The target was the head-tail connector protein from Erwiniaceae.

Target sequence: MILKIAAIKQQLRLEEDDTNEDSLLEAIGMAAESRTATLLNRPIYASESERPDGDDVGMVATADLRLAMLMLVSHFYEHRSSVSDFEQTATPMAYEWIVRPYRFIPL

Starting binder sequence: SDEARERFIAALRAALIQLRRAEERGEDLASVEEEVAAPFRRVLRGFPGLTEEEIERLVRELISAARVLVRGEDSQ

The predicted pose of the binder on its target:
């Protein structure tokens, strides 16, 4: 995962040692990362070492992409229902503004 | 709206720089957060369909995420 659970808890102002919601938080983090990769139409990696050789389309997550994913995590957590309901959650306008310049548009 | 998006991104990058500098100096991030929030509000108020309540929530979420990134994961 690109977003570590500690960062997700910090974003949501949850106690680090409160593990009662860890499975939900991991699902929310994965949903935010998956939604972002889908919107960009490209793979996103946590670091350069995770990017495969020859993947010219993929990118390493930048600071502003990480910020955008954290904003989406807050949105999903505030509307926290089953993971399947995340696909019906509207993406915040500012989130799309941040991620849109990284979108891969094939020639 | 490409110009508005560019102004928003510029404001975001400036906020990250200001918050990072404040963290490095040990300054109170809350007072710096108020200073950097105003540009976001101005850009967002230029868009139809956003209420003041939606703008404030979005600004709060943006600032919260920026603070998380500036501090990194050292608060584990």
């Amino acid at each position: 995962m690109i977003l570590k659970i500690a960062a997700i808890k910090q974003q949501l102002r949850l106690e680090e040692d409160d593990t009662n919601e860890d499975s939900l938080l991991e699902a929310i983090g994965m949903a935010a990362e998956s939604r972002t990769a889908t919107l960009l139409n490209r793979p996103i990696y946590a670091s350069e070492s995770e990017r495969p050789d020859g993947d010219d389309v993929g990118m390493v997550a930048t600071a502003d992409l990480r910020l955008a994913m954290l904003m989406l995590v807050s949105h999903f957590y505030e509307h926290r229902s089953s993971v399947s309901d995340f696909e019906q959650t509207a993406t915040p306008m500012a989130y799309e503004w941040i991620v849109r310049p990284y979108r891969f548009i094939p020639l | 709206s490409d110009e508005a998006r560019e102004r928003f991104i510029a404001a975001l990058r400036a906020a990250l720089i200001q918050l990072r500098r404040a963290e490095e100096r040990g300054e109170d991030l809350a007072s710096v957060e108020e200073e950097v929030a105003a540009p976001f509000r101005r850009v967002l108020r230029g868009f139809p369909g956003l209420t003041e309540e939606e703008i404030e929530r979005l600004v709060r979420e943006l600032i919260s995420a920026a603070r998380v990134l500036v501090r990194g994961e050292d608060s584990q």

All structures and effects on binding were computed rather than measured.

## Step 1: Positions 8, 13 and 16

Carrying phenylalanine 8 to histidine, arginine 13 to glutamine and leucine 16 to alanine, the binder was predicted to attach less firmly. In its first helix, Phe8 had packed against target Ala94, Trp97 and Ile98, while Leu16 had grazed target Leu67 and Arg13 had no steady partner. The variant could not be placed reliably, perhaps because polar histidine suited that hydrophobic patch poorly. The starting sequence remained the working design.

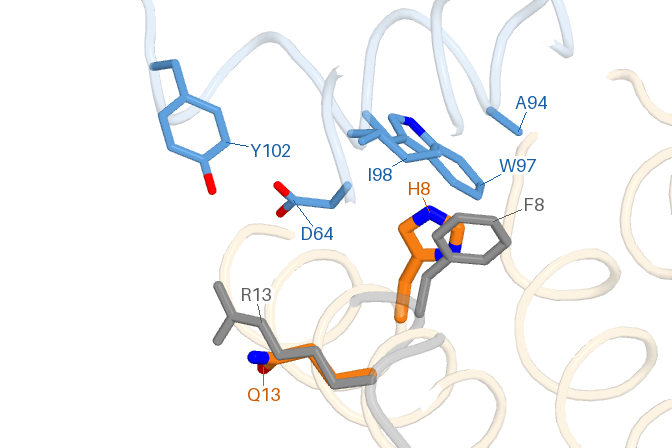
Phenylalanine 8 to histidine and arginine 13 to glutamine, laid onto the earlier pose, with old side chains gray, new ones orange and target Asp64, Trp97, Ile98 and Tyr102 blue. These views use one predicted model apiece and draw its polar contacts as dashes; some don't hold up in repeat predictions, and the text doesn't count them.

## Step 2: Positions 2 and 69

The variant with aspartate 2 to arginine and leucine 69 to valine was expected to bind more avidly than the working design. In the binder's third helix, Val69 retained leucine's contacts with target Arg66 and Leu67 but exchanged Leu70 for Ala63. Binder position 2 made no steady contact in either form, suggesting a better fit for the compact valine, although its effect was not isolated. Both swaps were kept.

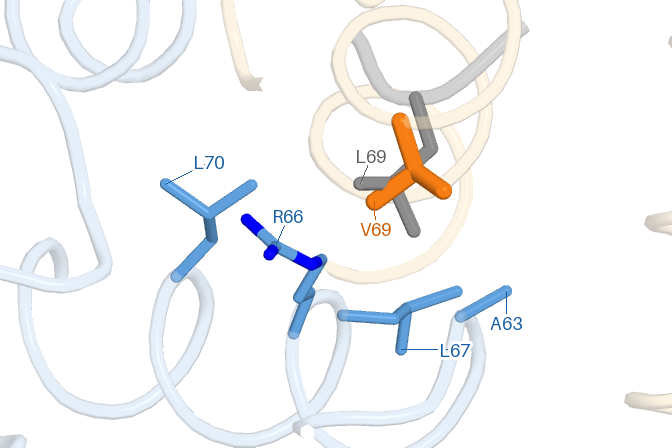
Leucine 69 to valine, beside target Ala63, Arg66, Leu67 and Leu70.

## Step 3: Positions 16 and 65

Swapping leucine 16 to glutamine and alanine 65 to serine greatly destabilized the modelled complex. Binder Leu16 had rested on target Ala63 and Asp64, and binder Ala65 on target Leu67 and Leu70, with a backbone hydrogen bond to Gln11. No dependable pose emerged, possibly because burying the new polar groups was costly. Neither swap was kept.

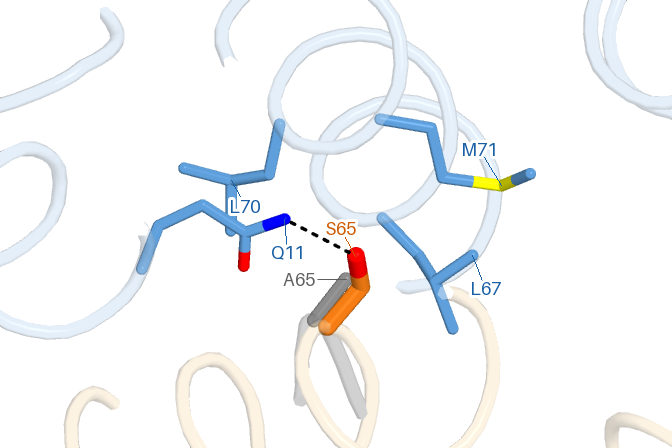
Alanine 65 to serine, near target Gln11, Leu67, Leu70 and Met71.

## Step 4: Positions 71 and 72

With arginine 71 to glutamate and glycine 72 to valine, the binder was predicted to attach more firmly. Neither position, late in the third helix, had engaged the target steadily. Glu71 now hydrogen-bonded to target Gln10, and Val72 supplied a nonpolar side chain against target Ala6, Ala7 and Gln10. Elsewhere, binder Ile9 reached target Pro101 and binder Arg13 bonded to target Tyr102. The gains apparently outweighed lost hydrogen bonds to target Gln11, and both swaps were carried forward.

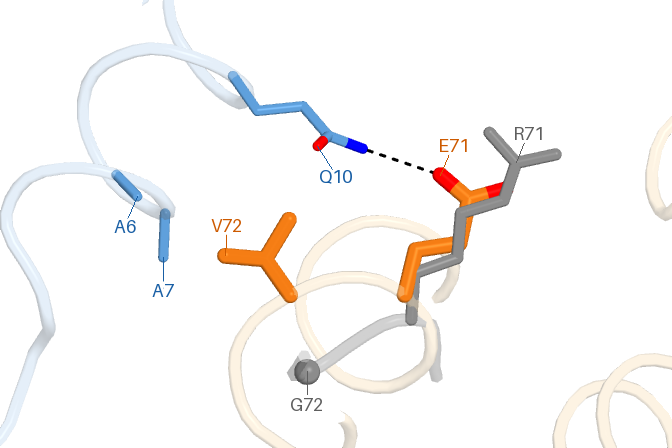
Glycine 72 to valine and arginine 71 to glutamate, with target Ala6, Ala7 and Gln10.

## Step 5: Positions 69 and 73

The variant with valine 69 to alanine and glutamate 73 to aspartate was expected to bind far less avidly. Binder Glu73 had packed against target Leu3 and Ala7, hydrogen-bonded with Lys4 and formed a salt bridge with Arg66. Aspartate preserved the charge but may have lacked the reach, while alanine offered less surface to target Ala63, Arg66 and Leu67. The variant's placement was uncertain, and it was dropped.

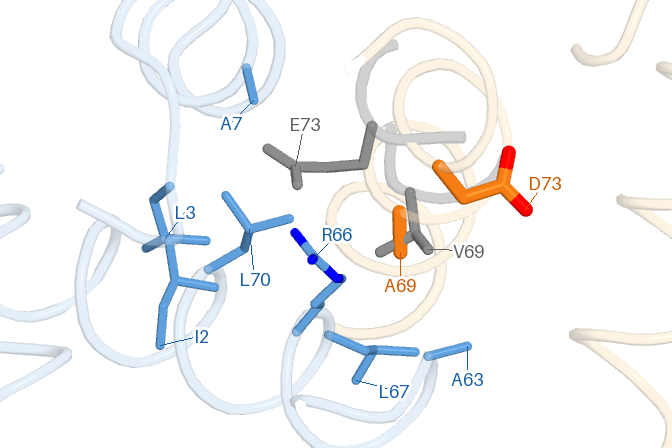
Valine 69 to alanine and glutamate 73 to aspartate, near target Leu3, Ala7, Arg66 and Leu67.

## Step 6: Positions 5, 8 and 16

Together, arginine 5 to tyrosine, phenylalanine 8 to tryptophan and leucine 16 to methionine strongly destabilized the computed complex. Binder Arg5 and Phe8 had both leaned on target Trp97, and binder Leu16 on target Ala63 and Asp64. Bulky new rings may have crowded the surface around Trp97, but there was no reliable pose to confirm this. The working design was unchanged.

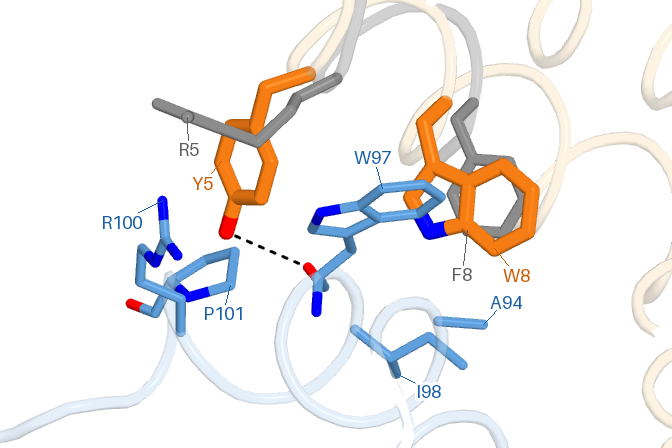
Arginine 5 to tyrosine and phenylalanine 8 to tryptophan, beside target Trp97, Ile98 and Arg100.

## Step 7: Positions 8, 50 and 72

Carrying phenylalanine 8 to methionine, leucine 50 to valine and valine 72 to serine, the binder was predicted to attach much less firmly. The swaps removed the ring facing target Trp97 and Ile98, shortened a loop residue touching target Met93, and replaced the nonpolar partner of target Ala6 and Ala7. Any of these could explain why no clear binding mode appeared, and none was retained.

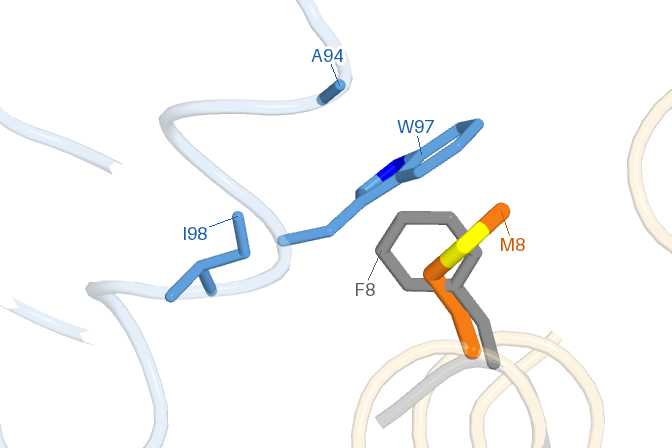
Phenylalanine 8 to methionine, with target Ala94, Trp97 and Ile98.

## Step 8: Positions 58, 65 and 71

The variant with leucine 58 to alanine, alanine 65 to proline and glutamate 71 to valine was expected to bind far less avidly. These third-helix positions had contacted target Ala94, Leu67 and Gln10, respectively. Proline may have distorted the helix, while alanine offered less packing and valine no side-chain hydrogen bond. The variant lacked a trustworthy pose and was discarded.

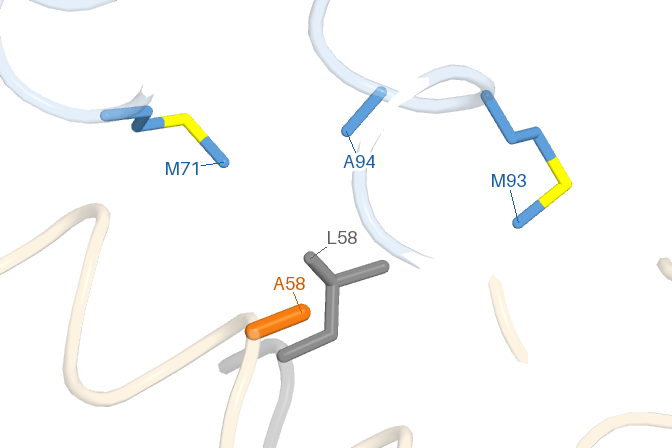
Leucine 58 to alanine, laid onto the earlier pose near target Met71, Met93 and Ala94.

## Step 9: Positions 5 and 73

Swapping arginine 5 to phenylalanine and glutamate 73 to tryptophan destabilized the modelled complex. Binder Phe5 touched target Trp97 and Pro101, while binder Ile9 lost its contact with that proline. Binder Trp73 lay against target Leu3, Ala7 and Arg66 but lacked glutamate's salt bridge and its hydrogen bonds with target Lys4. Packing apparently could not replace those polar links, and neither swap was kept.

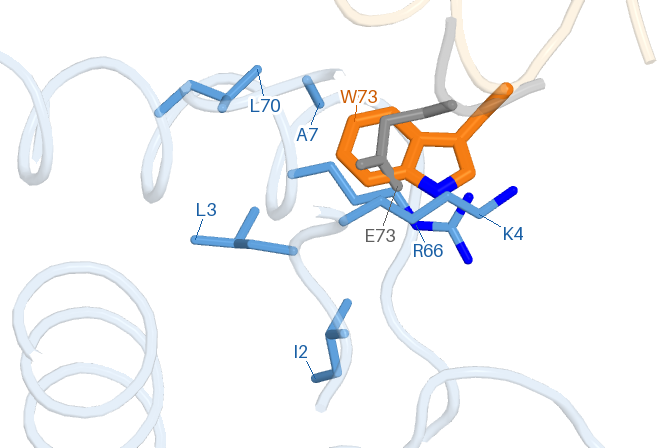
Glutamate 73 to tryptophan, beside target Leu3, Lys4, Ala7 and Arg66.

## Step 10: Positions 12 and 65

With leucine 12 to tyrosine and alanine 65 to glycine, the binder was predicted to attach much less firmly. Both original residues had covered target Leu67, with Leu12 also touching target Ile98. The binder adopted a different pose, its Tyr12 meeting target Ser34, Arg35 and Thr38. Tyrosine may have been too large for the original site, and glycine may have loosened the third helix. The pair was dropped.

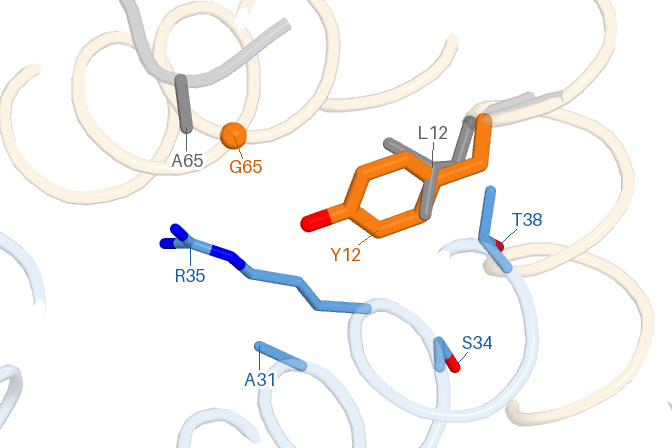
Leucine 12 to tyrosine and alanine 65 to glycine, with the old binder laid onto the new pose near target Ser34, Arg35 and Thr38.

## Step 11: Positions 58, 66 and 71

The variant with leucine 58 to phenylalanine, alanine 66 to valine and glutamate 71 to tryptophan was expected to bind far less avidly. Each larger side chain gained packing, with Phe58 adding target Met71, Ala90 and Thr91. However, the pose shifted, the hydrogen bond to target Gln10 disappeared, and binder Arg13 lost its links to target Asp64 and Tyr102. Binder Arg60 and Glu61 also approached like charges on the target. These costs probably outweighed the packing, and the variant was set aside.

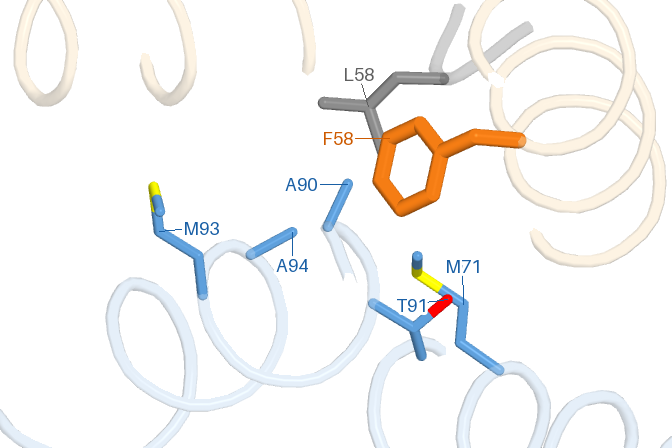
Leucine 58 to phenylalanine, among target Met71, Ala90, Thr91 and Ala94.

## Step 12: Positions 12, 28 and 68

Together, leucine 12 to valine, aspartate 28 to serine and valine 68 to threonine stabilized the computed complex. Binder Val12 still met target Leu67 and Ile98, and loop position 28 remained without a steady partner. Binder Thr68 kept target Ala7, Gln10 and Leu70 but not Gln11, bringing a hydroxyl to a partly polar site. A new salt bridge between binder Arg57 and target Glu78 may also have helped. No single swap could be credited, and all were kept.

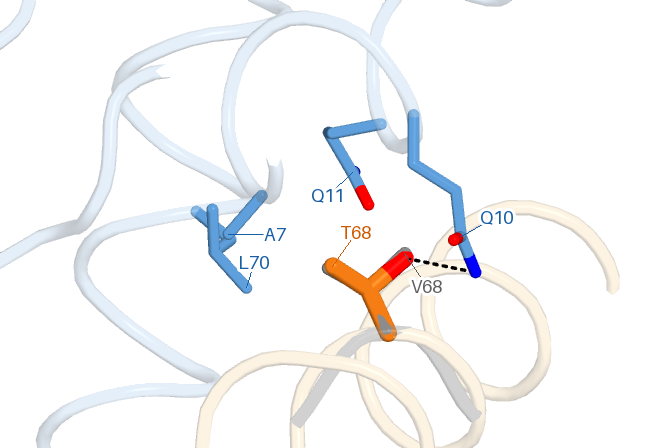
Valine 68 to threonine, with target Ala7, Gln10, Gln11 and Leu70.

## Step 13: Positions 5 and 59

Carrying arginine 5 to lysine and valine 59 to isoleucine, the binder was predicted to attach with about equal firmness. Lysine, also long and positively charged, lay against target Trp97 as arginine had. Binder position 59 had no lasting target contact before or after. The working design stayed as it was.

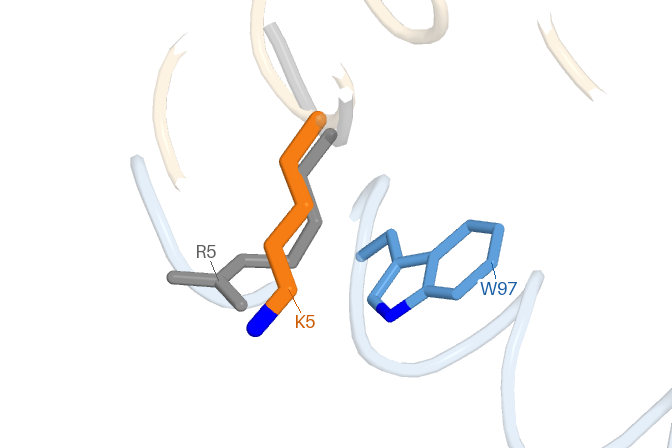
Arginine 5 to lysine, beside target Trp97.

## Step 14: Positions 5, 40 and 47

The variant with arginine 5 to lysine, phenylalanine 40 to leucine and phenylalanine 47 to methionine was expected to bind more avidly. Binder Lys5 and loop residue Met47 preserved the packing against target Trp97, while position 40, in the second helix, still made no steady contact. Target Lys4 gained a backbone hydrogen bond from binder Ser75 and lost contact with binder Gln76. These small differences did not clearly explain the gain. All three swaps entered the working design.

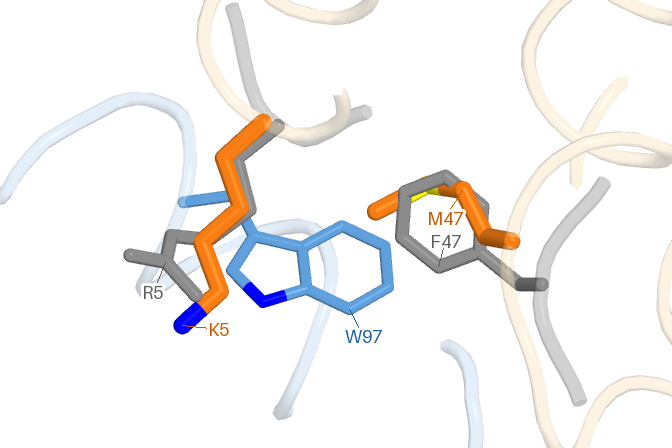
Arginine 5 to lysine and phenylalanine 47 to methionine, with target Trp97.

## Step 15: Positions 9, 12 and 73

Swapping isoleucine 9 to valine, valine 12 to isoleucine and glutamate 73 to valine destabilized the modelled complex. Binder Val9 lost target Pro101 and only brushed Trp97, and binder Ile12 lost target Leu67. Binder Val73 merely packed against target Arg66, without a salt bridge, and the hydrogen bonds to target Lys4 vanished. Losses on both helices plausibly contributed, and the swaps were dropped.

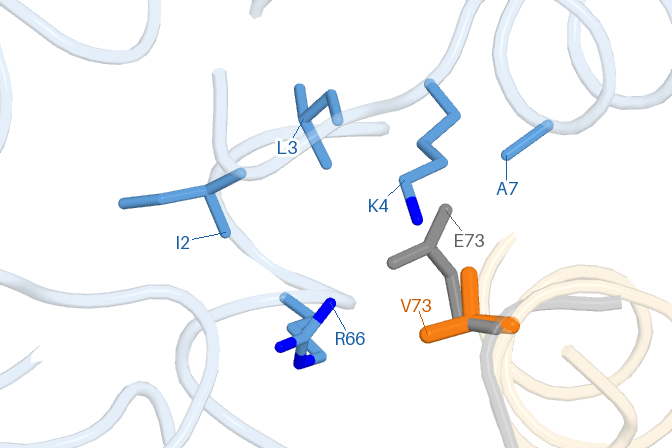
Glutamate 73 to valine, near target Leu3, Lys4, Ala7 and Arg66.

## Step 16: Positions 54, 61 and 73

With glutamate 54 to serine, glutamate 61 to isoleucine and glutamate 73 to valine, the binder was predicted to attach less firmly. Its position 54 still grazed target Ala90, while position 61 traded a hydrogen bond to target Thr91 for packing against Met71. The polar links to target Lys4 and Arg66 disappeared again, as did a hydrogen bond between binder Thr68 and target Gln10. This recurrence implicated the loss of Glu73 without isolating it. The variant was not kept.

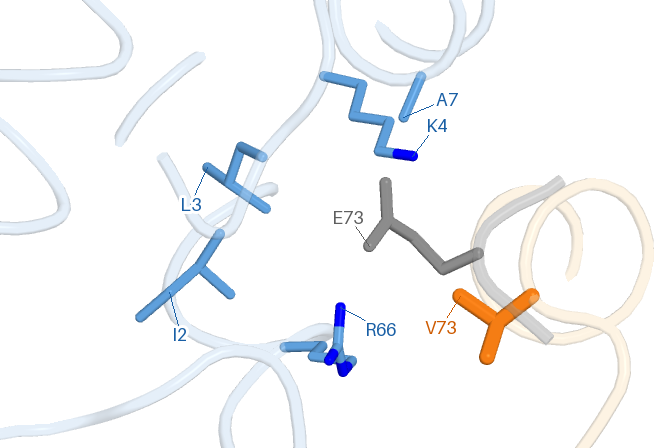
Glutamate 73 to valine, with target Ile2, Leu3, Lys4, Ala7 and Arg66.

## Final design and target preferences

The design from step 14 was the best overall, with predicted binding far better than that of the starting binder.

Final sequence: SREAKERFIAAVRAALIQLRRAEERGESLASVEEEVAAPLRRVLRGMPGLTEEEIERLVRELISAARTVVEVEDSQ

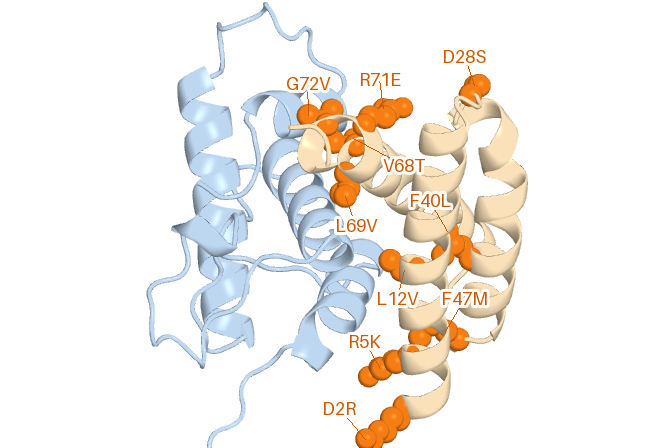
The final complex, with the target pale blue, the binder pale orange and side chains that differ from the start as orange spheres.

The predictions favored a hydrophobic center, with binder Phe8 and Ile9 on the patch around target Trp97, flanked by lysine or arginine at 5 and methionine at 47. Around target Leu67, they favored binder Leu16 and compact Val12, Ala65 and Val69. Binder Leu58 and Leu62 covered target Ala94 and Met71, and binder Val72 extended the packing to target Ala6 and Ala7.

At the edges, the predictions favored polar partners: binder Glu73 for target Lys4 and Arg66, binder Thr68 and Glu71 for target Gln10, and binder Arg13 and Arg57 for target Asp64 and Glu78, respectively. Although the swaps always came in groups, the computed outcomes argued against replacing binder Phe8 or Glu73, putting serine, proline or glycine at 65, and adding large aromatic side chains at 12, 58 or 71.